Nanobody design against the copper-sensing repressor CsoR

The binder covers a mostly helical surface of CsoR, the copper-sensing transcriptional repressor from Ruegeria profundi. Arginines and lysines are prominent on this surface, with glutamines and a stretch of hydrophobic side chains among them. The binder is a 118-residue nanobody (VHH). All structures and binding outcomes here are computed, and no affinity measurements support them.

Target sequence: MTLDTRNSHPQISARLKRANGHLAKVIQMLDDQAPPADIAQQLFAVEKAIAIAKRVLIYDHIEHCLSPDGQSDSPDIESLKTITKYL

Starting nanobody: QVQLVETGGGLVQPGGSLKLSCAASGSISSFYEMGWYRQAPGKQRELVATMYSSGYTQSEDSVKGRFTISRDNAKNTVYLQMNSLKPEDTAVYYCNAESDSRPPLEYWGQGTQVTVSS

Here is the predicted structure of the unmutated complex.
Amino acid sequence: MTLDTRNSHPQISARLKRANGHLAKVIQMLDDQAPPADIAQQLFAVEKAIAIAKRVLIYDHIEHCLSPDGQSDSPDIESLKTITKYL
Amino acid sequence: QVQLVETGGGLVQPGGSLKLSCAASGSISSFYEMGWYRQAPGKQRELVATMYSSGYTQSEDSVKGRFTISRDNAKNTVYLQMNSLKPEDTAVYYCNAESDSRPPLEYWGQGTQVTVSS
């Protein structure tokens, strides 16, 4: 299977775990009263990491539903409309 | 379009050191994340260390304190300094880069072999 959405969930989980660790560092920086610009830079990076993980989830689902090789189940159009709200 | 080329692998004795380099054909400042993965025979590829464009780094617990990821933006190169090498570090090491594009784009190098044996 050239595209395997089952493999993407472990990747997404790993991305979120890394983002979680990074967020904990940002909280520590706040507790330590680090310069606001440094905190903002790191927090911006965390926001991007979460957004990327979200997009990987959504695009993988869309590709699975529309791919000729991804015909295990055919989710209805309402399912696709629902998930794409969060892009 | 973007190519990543790893160098610096080789054979080394336990306790030894190696420094891997990953040269990019484009600006590394355009990547959200760059890092190193490894794959030993019969095992899945695993993250070793990664660096975000913010400078924040993360590494696997088994290499913390021994491996250090760094970068030189002027040379478009990311490095992995590996110290106190152990036989279990034997693997093919791959450079990885990811852009913040839609969809996200991931780039991989061809890998460089690291062998730690007595």

Residues are numbered sequentially along each chain, with no antibody numbering scheme. Each round makes substitutions in the parent, the best design so far, and is compared with it. The first parent is the starting nanobody, whose position on the target is uncertain.

Round 1. S54A+S99L is predicted to leave binding about the same. The variant does settle onto the target: Ala54 in CDR2 rests against target Gln41 and forms a backbone hydrogen bond to Gln42, while Leu99 in CDR3 finds no lasting partner. The parent offers no reliable contacts for comparison, and neither substitution is kept.

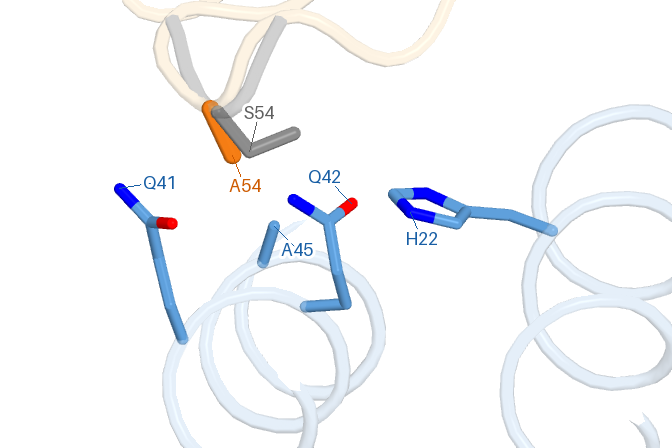
S54A near target His22, Gln41, Gln42 and Ala45, with the old side chain in gray, the new one in orange and target residues in blue. Dashes in these pictures mark polar contacts in a single prediction; the discussion ignores those that don't recur across predictions.

Round 2. Y56V+D100N is expected to give a weaker binder. It replaces a CDR2 aromatic ring with a small branched side chain and removes a negative charge from CDR3. Neither parent nor variant has a dependable placement, so contacts cannot explain the loss or assign it to one substitution. The pair is dropped.

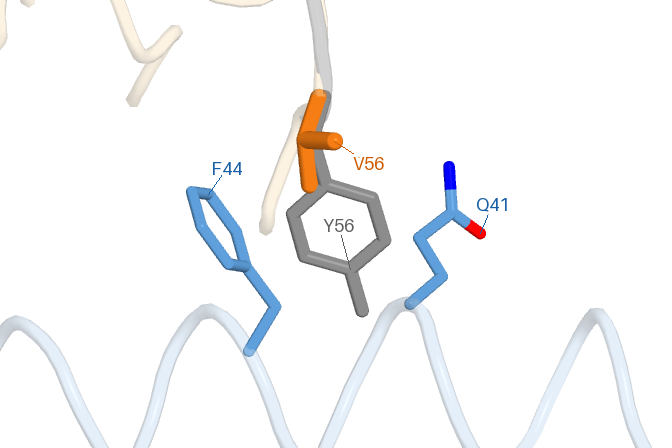
Y56V with target Gln41 and Phe44, the old binder superimposed on the new pose.

Round 3. P103L has essentially no predicted effect. Leucine should loosen the CDR3 backbone and add hydrophobic bulk, but the binding position is as unsettled afterwards as before. Pro103 stays.

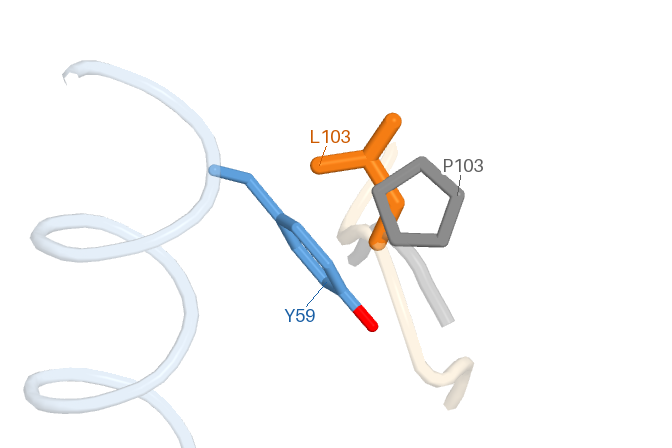
P103L beside target Tyr59.

Round 4. S54A alone is expected to bind about as well as the parent. Removing this CDR2 hydroxyl does not reproduce the defined placement of round 1, so there are no contacts to interpret. Ser54 is retained.

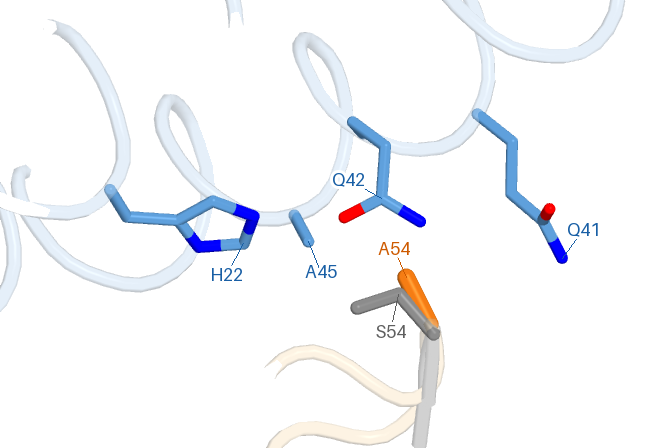
S54A with target His22, Gln41, Gln42 and Ala45.

Round 5. Y56R is predicted to weaken binding. With the complex still unresolved, contacts give no explanation. An added positive charge may suit this basic surface poorly, but round 2 also removed Tyr56, so loss of the tyrosine could be the common cause. The parent is unchanged.

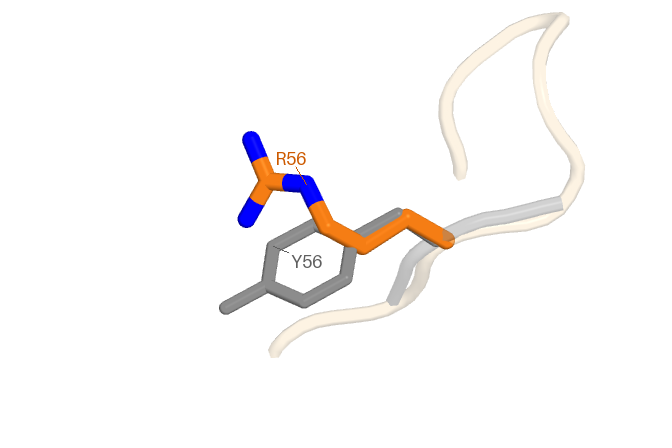
Y56R, with the old binder superimposed on the new pose and no target residue near enough to draw.

Round 6. E98M is expected to make a stronger binder. The nanobody now has a well-defined position, with Met98 in CDR3 lying against target Arg15. Glutamate might seem the natural partner for arginine, but arginine also has an aliphatic stem. Methionine can probably cover that stem without the cost of burying a charge. E98M is carried forward.

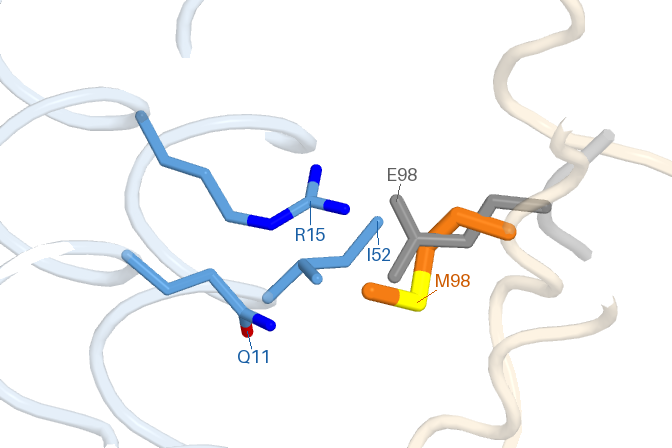
E98M among target Gln11, Arg15 and Ile52.

Round 7. For Y56Q, the predicted effect is negative. In the parent, Tyr56 lies against target His22 and Lys25; with glutamine, the complex loses its reliable placement. Valine, arginine and glutamine have now all appeared here in designs predicted to be weaker, which suggests that the broad aromatic ring helps seat CDR2. Tyr56 stays.

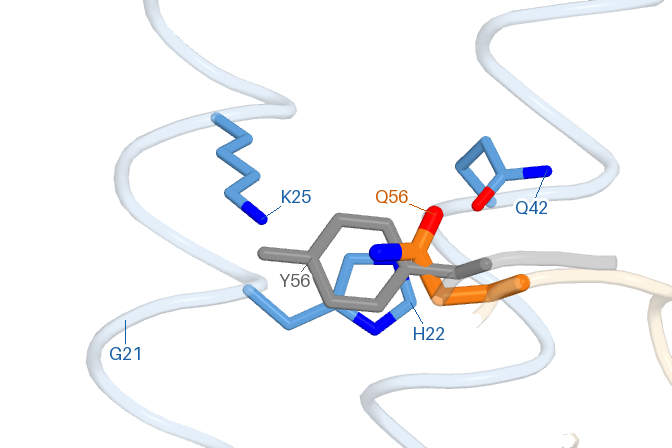
Y56Q near target Gly21, His22, Lys25 and Gln42.

Round 8. Y32A+E106Q is predicted to strengthen binding. Tyr32 in CDR1 hydrogen-bonds to the backbone of target Ala45 and touches Lys48, Ala49 and Ile52, whereas Ala32 keeps only the Lys48 contact. In CDR3, Gln106 preserves the hydrogen bond that Glu106 makes to target Gln11 but gives up the salt bridge with Arg15.

Both positions lose contacts, yet binder Ser54 gains a contact with target Gln41 and a backbone hydrogen bond to Gln42. One reading is that removing the bulky ring lets CDR2 sit closer, although neither substitution is tested alone. Both enter the parent.

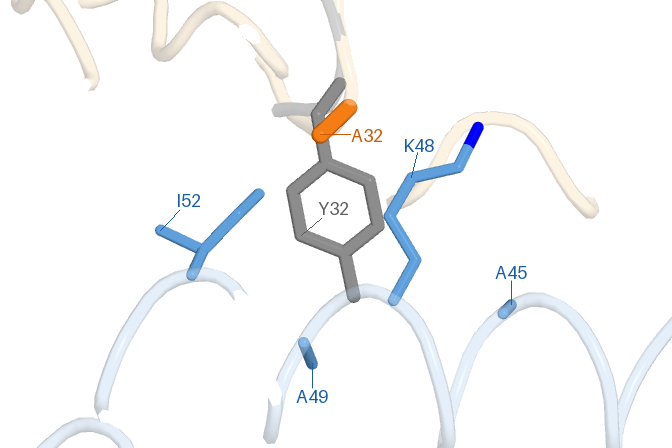
Y32A with target Ala45, Lys48, Ala49 and Ile52.

Round 9. The predicted effect of Y52V is positive. Tyr52 in CDR2 hydrogen-bonds to target Arg18, while Val52 only grazes His22 and Ala45. Nearby, binder Thr50 comes into contact with Arg18. The smaller side chain may let the arginine nestle against the nanobody, a fit apparently worth more than the lost hydrogen bond. Y52V is carried forward.

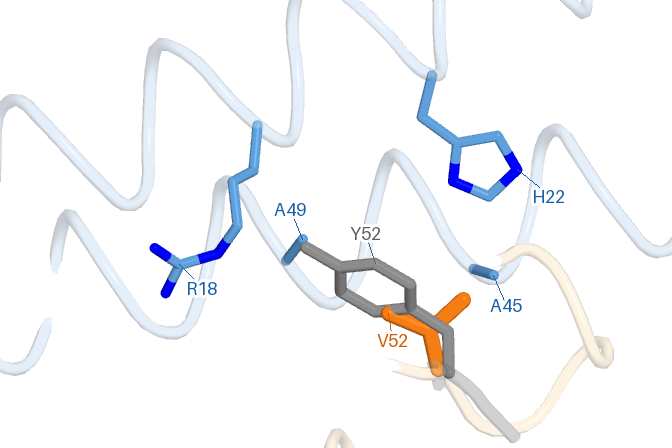
Y52V among target Arg18, His22, Ala45 and Ala49.

Round 10. S99D makes no clear difference to predicted binding. Serine and aspartate at this CDR3 position both just brush target Ile52. The new carboxylate forms no salt bridge, which may be why it brings no benefit despite the basic surface. It is not kept.

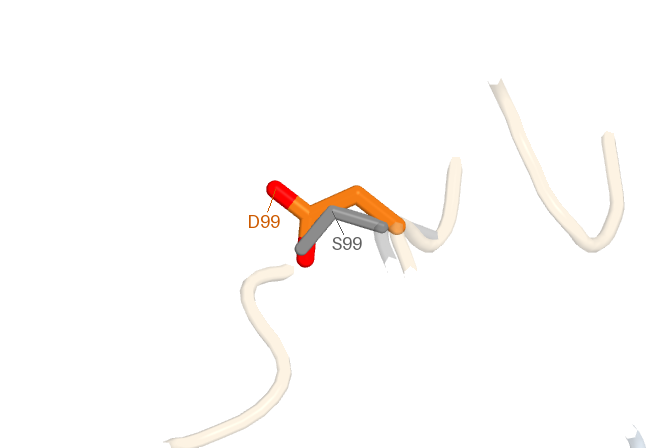
S99D, with no target residue close enough to draw.

Round 11. M34V is expected to be neutral. Neither methionine nor valine at this CDR1 position makes sustained contact with the target. Position 34 usually faces the nanobody core, where another hydrophobic residue appears to be tolerated. Met34 remains.

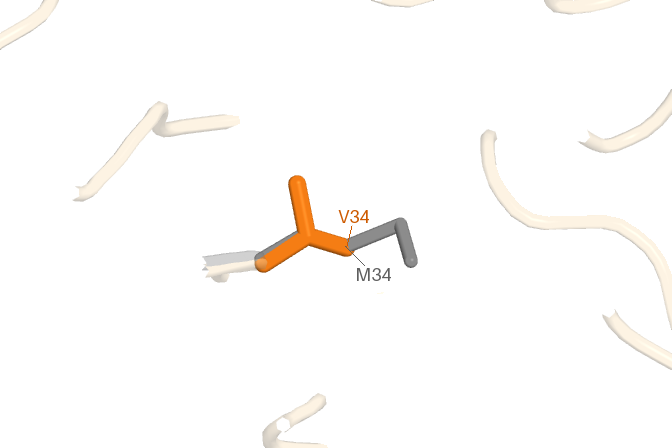
M34V, with no target residue in drawing range.

Round 12. With L105E, predicted binding stays about level. This CDR3 position has no persistent target partner as either leucine or glutamate. Binder Arg102 loses its contact with target Tyr59, apparently at little cost. The parent keeps Leu105.

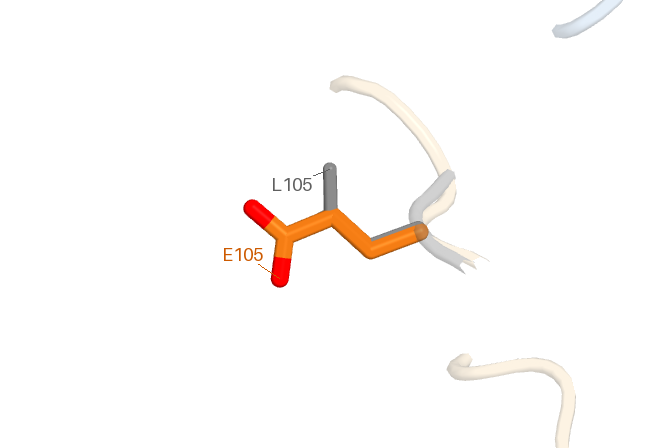
L105E, with no target residue near enough to show.

Round 13. M34V+S99D is expected to bind much like the parent. Val34 stays clear of the target as Met34 does, and Asp99, like Ser99, only skims target Ile52. Two individually neutral substitutions remain neutral together, and the pair is set aside.

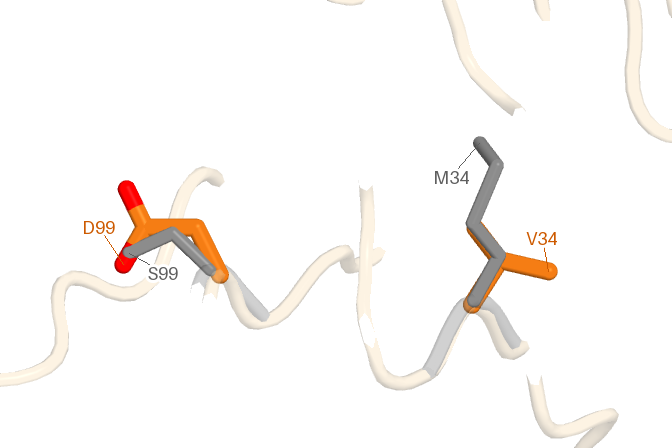
S99D and M34V, with no target residue close enough to draw.

Round 14. D100N leaves predicted binding roughly unchanged. Asp100 in CDR3 sits against target Lys48 and Ile52 and forms a salt bridge with Arg55. Asn100 keeps that packing and hydrogen-bonds to Arg55 instead, while binder Ser53 gains a hydrogen bond to Lys48. The charge therefore seems dispensable when a similarly shaped polar group replaces it. Asp100 is retained.

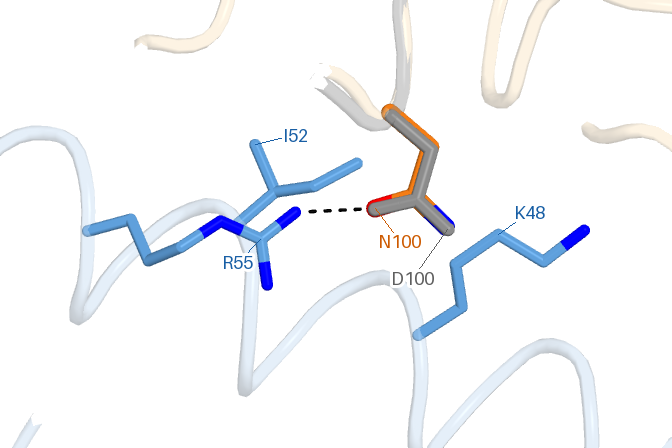
D100N with target Lys48, Ile52 and Arg55.

Round 15. The predicted effect of D100E is negligible. The longer glutamate still touches target Lys48 and moves its salt bridge there from Arg55. It leaves Ile52, and binder Ala32 loses contact with Lys48. The new ion pair may roughly offset these losses, and the parent stands.

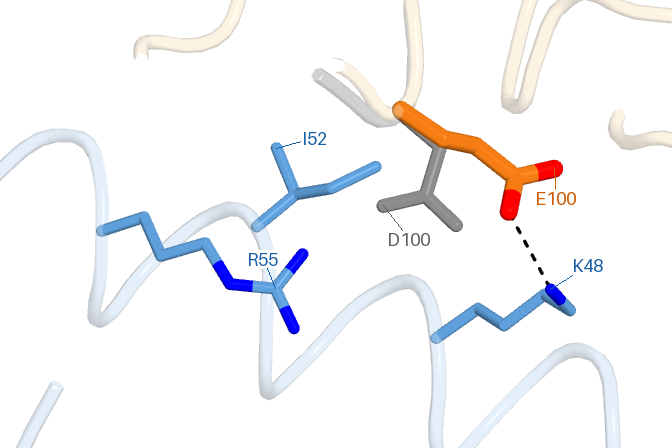
D100E with target Lys48, Ile52 and Arg55.

Round 16. D100N+P104G is expected to be a far weaker binder. In the parent, Pro104 in CDR3 nests among target Ile52, Arg55, Val56 and Tyr59; Gly104 retains just a glancing contact with Val56. Asn100 hydrogen-bonds to Lys48 but lacks the packing and salt bridge of Asp100. Binder Ala32 parts from Lys48, and Arg102 from Arg55. Relief of that arginine pair's like charges and a new contact between binder Pro103 and Arg55 evidently do not compensate.

Because D100N alone is neutral, P104G is the likely cause, though it is not tested separately. Glycine removes both the ring that fills this patch and a restraint on the loop's shape. The pair is discarded.

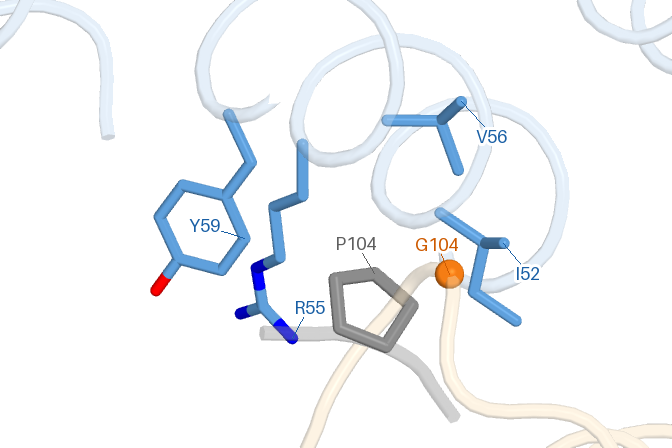
P104G with target Ile52, Arg55, Val56 and Tyr59.

The best design overall comes from round 9 and carries Y32A+Y52V+E98M+E106Q. It has a confidently modelled interface and is predicted to bind far more strongly than the starting nanobody.

Final nanobody: QVQLVETGGGLVQPGGSLKLSCAASGSISSFAEMGWYRQAPGKQRELVATMVSSGYTQSEDSVKGRFTISRDNAKNTVYLQMNSLKPEDTAVYYCNAMSDSRPPLQYWGQGTQVTVSS

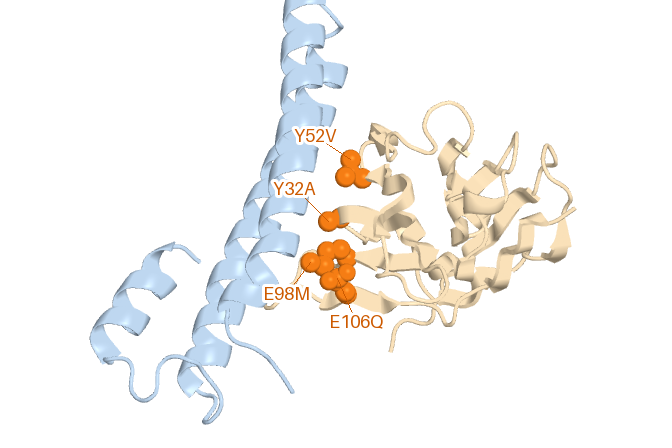
The final complex, with the target in pale blue, the binder in pale orange and side chains that differ from the start as orange spheres.

For this target, the predictions favor hydrophobic and ring-shaped side chains at a few key sites. Binder Met98 lies across target Arg15 and Ile52, and Pro104 fills the patch formed by Ile52, Arg55, Val56 and Tyr59. Binder Tyr56 rests on target His22 and Lys25 and hydrogen-bonds to the Gly21 backbone. A small side chain is favored over tyrosine at binder position 52, where Thr50, Leu47 and Gln58 then gather around target Arg18. Alanine at 32 is favored too, on evidence shared with glutamine at 106.

Polar contacts complete the modelled interface. Binder Glu33, which was never varied, forms salt bridges with target Arg15 and Arg18, while Ser54 hydrogen-bonds to Gln42 and Gln106 to Gln11. Binder position 100 accepts aspartate, asparagine or glutamate facing target Lys48 or Arg55.

The predictions argue against replacing Tyr56 or stripping Pro104 down to glycine. They show no gain from the substitutions tried at binder positions 34, 99 and 105, which make little or no contact. Basic as this surface is, they favor a close fit over simply adding negative charge.